Scientist: Which surface of the target does this binder cover? The target is a STAS/SEC14 domain-containing protein from Actinomycetes, and the binder is a 65-residue minibinder made of three helices.
Target sequence: MIRMLDGMPEGVLGVETLDRLTAEDYTGTLLPALDTAVKESGKIRIVLVFRAKFEGMEPGAAWQDLKMGVRDWNAWERIALVTDHAWMKDGFRLFAWAMPGEARAFGLAEQDDAVTWAAGKR
Starting binder sequence: SEERVKAMIAFTEEMLEKGPVSFILEFWVEAALRRVEGDDDVSEETKEELKRAAERVEEALKKLQ

Folding the sequences together gives this model.
Amino acid sequence: MIRMLDGMPEGVLGVETLDRLTAEDYTGTLLPALDTAVKESGKIRIVLVFRAKFEGMEPGAAWQDLKMGVRDWNAWERIALVTDHAWMKDGFRLFAWAMPGEARAFGLAEQDDAVTWAAGKR
Amino acid sequence: SEERVKAMIAFTEEMLEKGPVSFILEFWVEAALRRVEGDDDVSEETKEELKRAAERVEEALKKLQ
């Protein structure tokens, strides 16, 4: 299950995963929000929060929908990953070079800093 | 650079062996594949290794259904 975060600055999407990211969460909630952001401004600034209880996501169908949306790859402007999972932070920092747009990792205690960074100019 | 892509492959292989394997890893490897497309500083051999690693991540995720 995912939840859109309240109180985000204009132009910033906040998304929180609770336990699992399901295919329906992806196609029913995340993809429409990303599509709307691109249609409204041509850019995506996102804060992704992965709680300690995050167990993963359903494979297959969600990835197929991501592949179909990938032609908006240049729309990614800022991607903030907020997590205390060491493997996520290590992997995200290693892969940041390849990520579309600017990408930074934050701990859960730094969530407000992540939101501020995602909303920032540059 | 060639060395960064090799590090990405090594990280991916470690996740495939020891876990966790997740869609997040799949997204990261797809980003890497797109970044090296047309990049002359990365050898074709290394690009093929990355592509093979991406395929193994996808296969592993299908088994976790």
């Amino acid at each position: 299950m995912i939840r859109m975060l309240d109180g985000m600055p204009e132009g910033v999407l906040g998304v929180e995963t609770l336990d699992r990211l399901t295919a329906e969460d992806y196609t029913g909630t995340l993809l429409p929000a990303l599509d709307t952001a691109v249609k409204e401004s041509g850019k995506i600034r996102i804060v992704l929060v992965f709680r300690a209880k995050f167990e993963g996501m359903e494979p297959g169908a969600a990835w197929q929908d991501l592949k179909m949306g990938v032609r908006d790859w240049n729309a990614w402007e800022r991607i903030a990953l907020v997590t205390d999972h060491a493997w996520m932070k290590d992997g995200f920092r290693l892969f940041a070079w390849a990520m579309p747009g600017e990408a930074r990792a934050f701990g859960l205690a730094e969530q407000d800093d992540a939101v501020t960074w995602a909303a920032g100019k540059r | 650079s060639e060395e960064r892509v090799k590090a990405m492959i090594a990280f991916t292989e470690e996740m495939l062996e020891k876990g966790p394997v997740s869609f997040i890893l799949e997204f990261w490897v797809e980003a890497a594949l797109r970044r090296v497309e047309g990049d002359d500083d990365v050898s074709e051999e290394t690009k093929e290794e990355l592509k093979r690693a991406a395929e193994r991540v996808e296969e592993a995720l299908k088994k976790l259904q």

Colleague: A broad, greasy one, rich in aromatic rings. Two target helical stretches supply much of it: W63, L66, K67 and W73 in one, W87 through A98 in the other. The loop from F54 to G60 adds to the edge, and M99 sits just past the second stretch. Charge is sparse, with K67 and D90 the main exceptions. Binder helices 1 and 2 do most of the covering, while helix 3 reaches the target mainly through E58, near W63 and K67. Everything here is computed, not measured: a structure prediction model's scoring of the modelled interface decides whether an edit counts as helping or hurting binding.

Scientist: Step 1 changes two binder residues in the starting design, F11L in helix 1 and R34K in helix 2. What happens?

Colleague: The pair scores below the starting design, so neither edit is kept. The binder's F11 lies against the target's G91, L94 and F95, but L11 keeps only L94. K34 has just a faint touch on W73, where R34 had a fuller contact. Losing an aromatic ring among hydrophobic neighbours may be part of the cost, but the two edits can't be separated here.

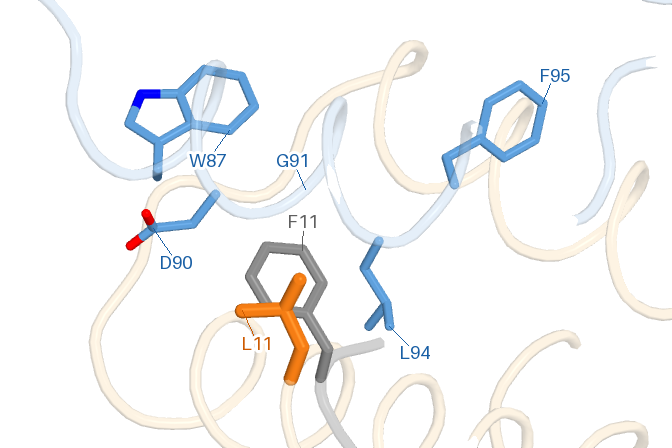
F11L from step 1, with the target's W87, D90, G91, L94 and F95 in blue, the old side chain in gray and the new one in orange. Throughout, dashed lines are the polar contacts of just the one model drawn; the description keeps to bonds found in a majority of the models.

Scientist: Step 2 goes back to the starting design and makes F23I, at the start of helix 2. How does it fare?

Colleague: It is predicted to be neutral, so F23 stays. The phenylalanine touches the target's M57, W63 and L66; the isoleucine still reaches M57 and W63. Both side chains are hydrophobic, which probably explains why so little changes.

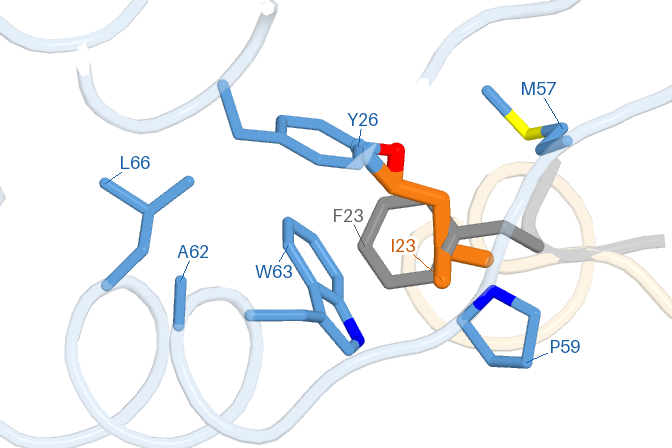
F23I, shown with target residues Y26, M57, P59, A62, W63 and L66.

Scientist: Step 3 tries S1Y at the start of the chain together with A31F in helix 2. Better or worse?

Colleague: Inferior by the score, and both edits are dropped. Y1 does gain contact with the target's W97. F31 keeps W73 and picks up V70 and P100, but gives up A98 and M99, and the neighbouring F27 loses W73 and M99. Perhaps the phenylalanine is too bulky for this spot, though S1Y came along with it and could share the blame.

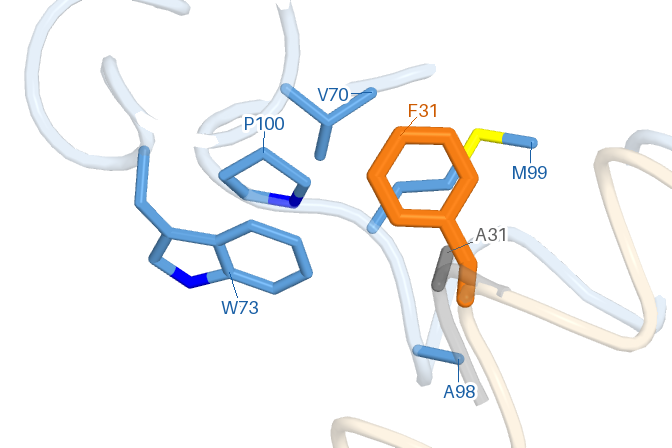
A31F from step 3, with the target's V70, W73, A98, M99 and P100.

Scientist: Step 4 combines R4I in helix 1 with F27L in helix 2, again on the starting design. What does the model say?

Colleague: This pair is more likely to bind, by the model, and both edits are carried forward. I4 rests on the target's W97 just as R4 did. L27 gives up W73 and M99 and touches L66 instead. Placing an uncharged side chain beside a tryptophan may help, but nothing here shows which edit matters more.

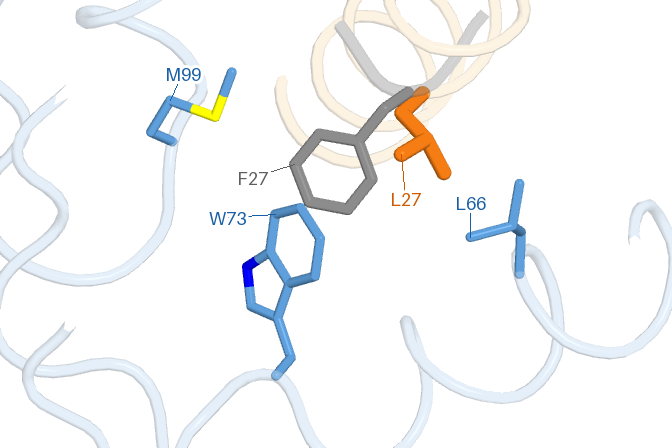
F27L from step 4, beside the target's L66, W73 and M99.

Scientist: With I4 and L27 now in the best design so far, step 5 makes E58W in helix 3. What does that do?

Colleague: It is predicted to be deleterious, and E58 is retained. E58 forms a salt bridge with the target's K67. W58 still touches that lysine, but cannot pair with its charge, and the binder's E26 loses its own salt bridge to K67 as well. The lost charge pairing is the likeliest reason.

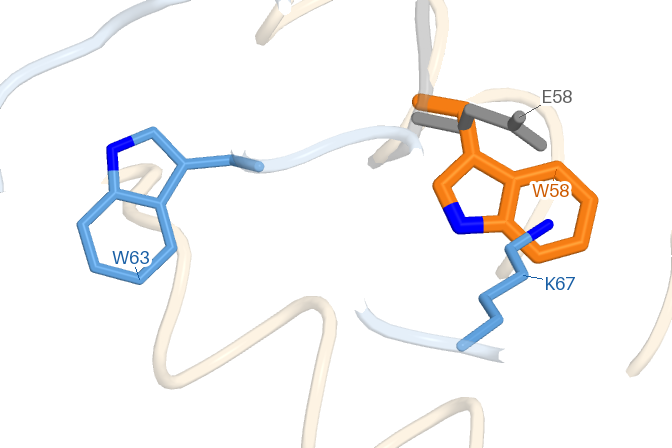
E58W, with the target's W63 and K67.

Scientist: Step 6 pairs I24M in helix 2 with D39G in the loop after it. Where does that land?

Colleague: Level with the best design so far, so neither edit is adopted. M24 keeps the target's F50 and M57, trading F54 for W87 and M88. D39 only grazes W97, and G39 has no lasting contact at all. One flexible hydrophobic side chain replacing another may simply balance out.

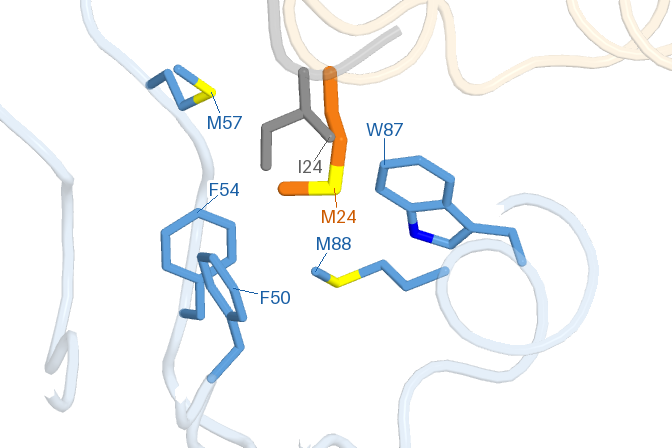
I24M from step 6, with the target's F50, F54, M57, W87 and M88.

Scientist: Step 7 is S22I, in the loop leading into helix 2. What is the verdict?

Colleague: It scores far below the best design so far, and S22 is restored. The serine sits against the target's W87, whereas I22 has only a weak brush with M57. The damage spreads: W28 loses W87 and M88, and F11 loses D90. A greasy side chain seems poorly suited to this loop, though the contacts don't show why the disturbance reaches so far.

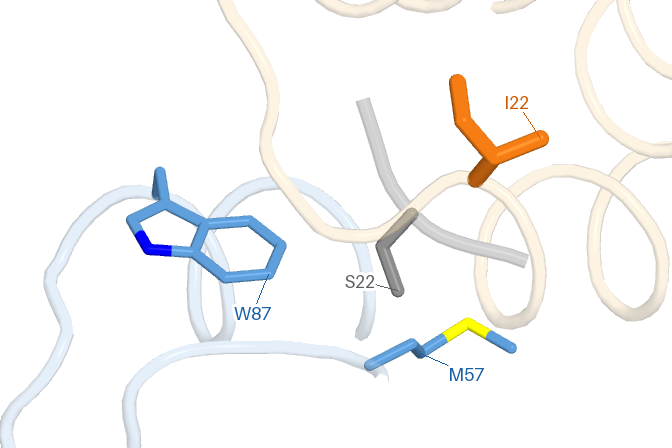
S22I, with target residues M57 and W87.

Scientist: Step 8 returns to position 23 with F23W. Does the larger ring matter?

Colleague: Not noticeably: the score is about the same, and F23 stays. W23 holds on to the target's M57 and W63, and exchanges L66 for P59. As with isoleucine, the position stays hydrophobic, which may be most of what it needs.

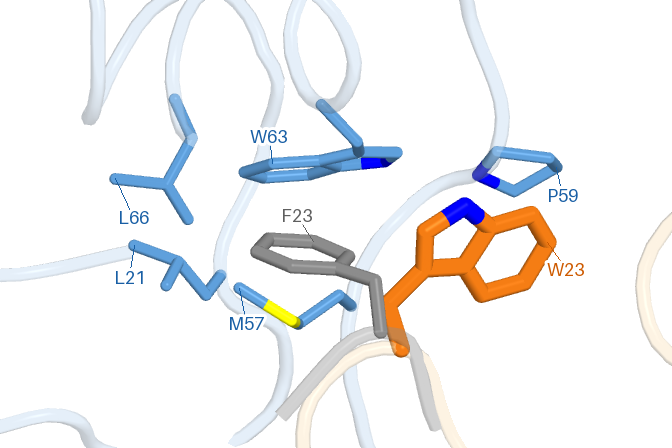
F23W, drawn with the target's L21, M57, P59, W63 and L66.

Scientist: Step 9 makes L61I in helix 3. Any effect?

Colleague: The edit is predicted to be neutral, and L61 is kept. Neither side chain makes a lasting contact with the target, which fits the flat result. A few contacts shift elsewhere, such as I24 exchanging F50 for W87, with no net effect on the score.

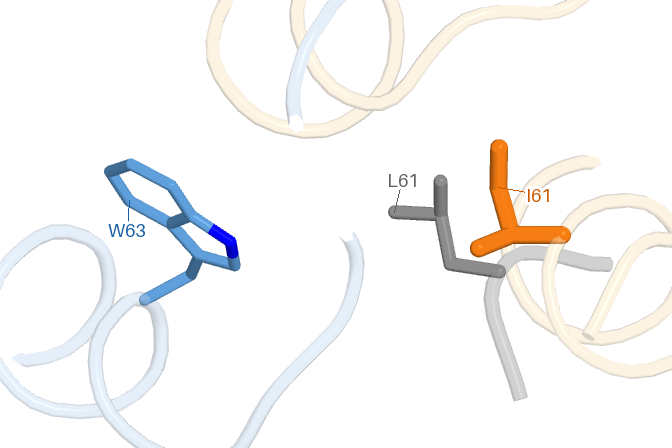
L61I, with the target's W63 for reference.

Scientist: And step 10, W28F, in the middle of helix 2?

Colleague: By the model, binding is about as likely as before, and W28 remains. The tryptophan spans the target's W87, M88, G91, F92, F95 and M99. F28 loses the first two and keeps the other four. A smaller aromatic ring apparently still covers enough of this hydrophobic patch.

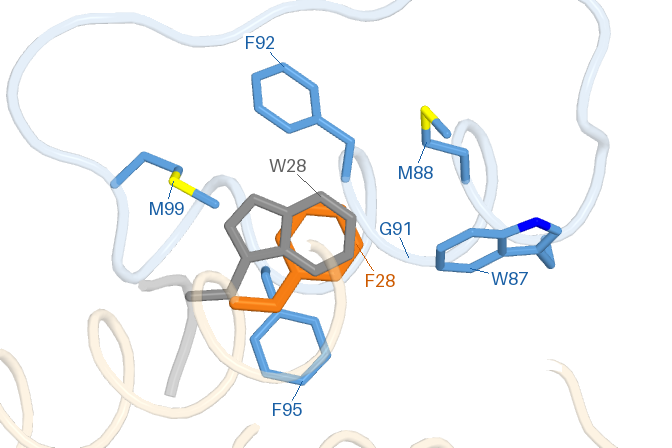
W28F, with the target's W87, M88, G91, F92, F95 and M99.

Scientist: Step 11 revisits the loop position with S22D. How does that one score?

Colleague: Above the best design so far, so D22 is carried forward. It keeps the serine's contact with the target's W87, adds G56, and its side chain hydrogen-bonds to the backbone of M57. That new polar contact plausibly accounts for the gain, and it fits the poor result with isoleucine, which can't make one through its side chain.

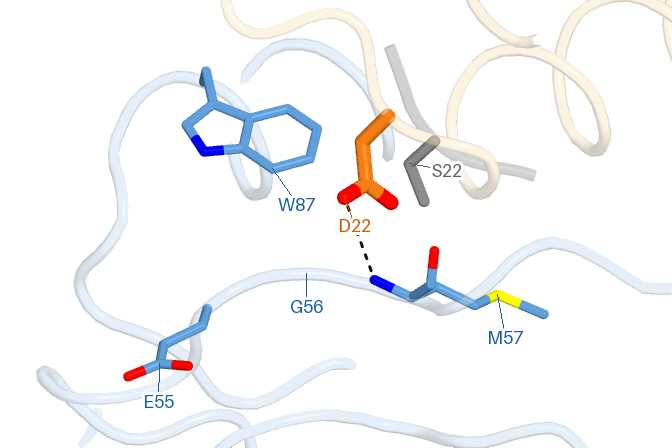
S22D, with target residues E55, G56, M57 and W87.

Scientist: With D22 in place, step 12 makes A31I in helix 2. What follows?

Colleague: A31I is superior by the score, and it joins the best design so far. The alanine just grazes the target's A98. I31 makes firm contact with W73, A98 and M99. A mid-sized hydrophobic side chain seems to fill space that alanine leaves open.

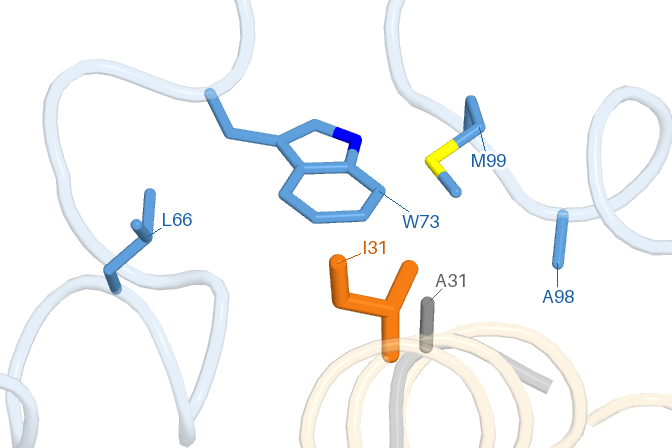
A31I, with the target's L66, W73, A98 and M99.

Scientist: Step 13 tests F11L by itself, on this improved design. What does it show?

Colleague: A large drop in the score, so F11 stays. The phenylalanine touches the target's D90, G91, L94 and F95; L11 is left with L94 alone. In this design, then, F11L is harmful without any partner edit, probably because leucine is too small to cover the same surface.

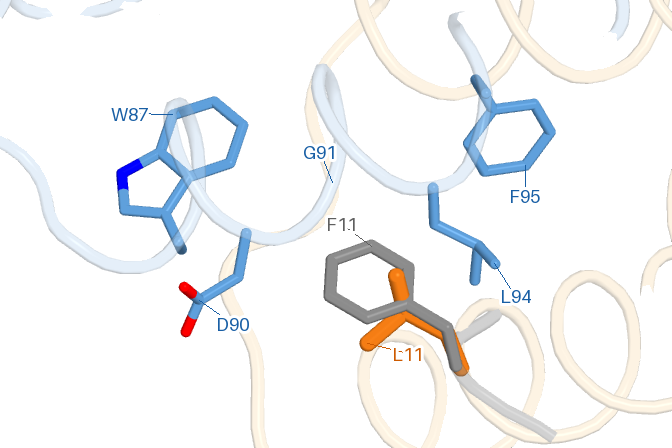
F11L on its own, with the target's W87, D90, G91, L94 and F95.

Scientist: Step 14 is R34L, in helix 2. Does losing the charge count?

Colleague: The score hardly moves, and R34 is kept. In this design, the arginine's side chain hydrogen-bonds to the backbone of the target's M68 and touches G69, while L34 only skims K67. The contacts don't explain why losing that bond costs so little.

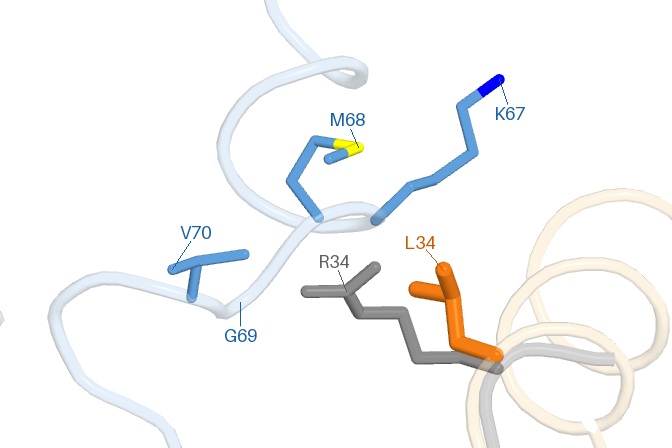
R34L, with the target's K67, M68, G69 and V70.

Scientist: Step 15 combines S1Y with M8W in helix 1. What is the outcome?

Colleague: Much less likely to bind, by the model, and both edits are rejected. W8 keeps the target's L94 and F95 but loses W97, and Y1 finds no stable partner. Nearby, F11 loses F95 and D22 loses W87. Tryptophan may be too large here, but the edits were made together, so the blame can't be assigned.

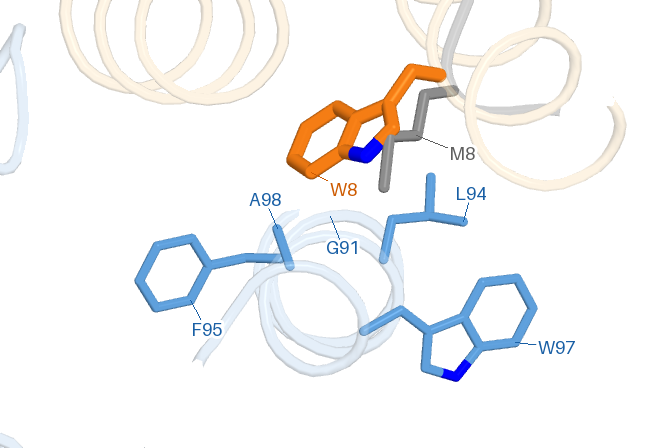
M8W from step 15, with the target's G91, L94, F95, W97 and A98.

Scientist: Step 16 makes L27I in helix 2. How does it compare?

Colleague: It is predicted to be neutral, so L27 stays. Leucine touches the target's M57, L66 and K67; isoleucine keeps only M57. The two are equal in size and both hydrophobic, which may be why the score holds despite fewer contacts.

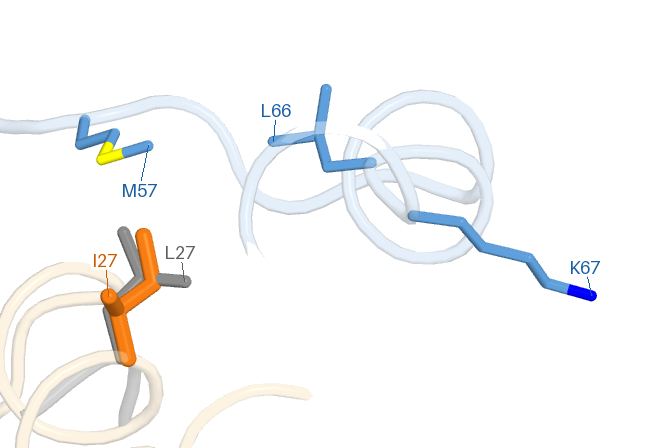
L27I, with the target's M57, L66 and K67.

Scientist: So which design comes out on top?

Colleague: The one from step 12, carrying R4I, F27L, S22D and A31I. It scores far above the starting design, and its modelled interface is confident, though whether it really binds is unknown.
Final binder sequence: SEEIVKAMIAFTEEMLEKGPVDFILELWVEIALRRVEGDDDVSEETKEELKRAAERVEEALKKLQ

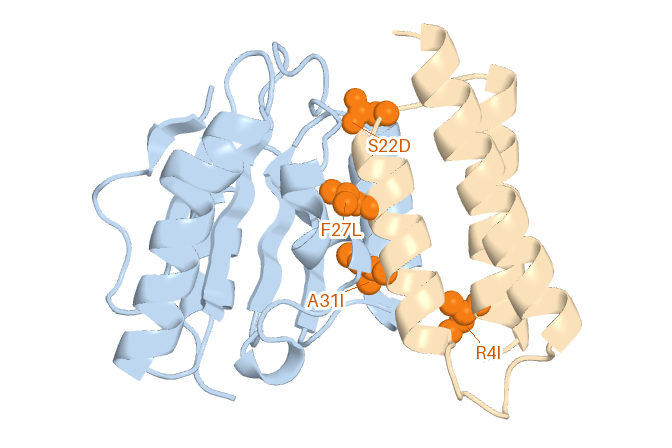
The whole final complex, with the target in pale blue, the binder in pale orange and the side chains that differ from the start as orange spheres.

Scientist: What does this target want from a binder, then?

Colleague: The predictions favor a hydrophobic face on helices 1 and 2, with polar groups at a few chosen points. Position 11 needs phenylalanine rather than leucine, to cover the target's G91, L94 and F95. Position 31 favors isoleucine over alanine; phenylalanine did poorly there, but only alongside S1Y. Position 28 accepts either tryptophan or phenylalanine, and position 23 tolerates phenylalanine, isoleucine or tryptophan. Position 27 takes leucine or isoleucine, while the gain from R4I and F27L belongs to the pair.

At position 22, aspartate is preferred, near the target's M57 backbone, and isoleucine is the choice to avoid. At position 58, keep glutamate to face K67, not tryptophan. Be wary of M8W too, though its poor result also came with S1Y. Position 61 makes no direct contact, and swapping leucine for isoleucine there changes little.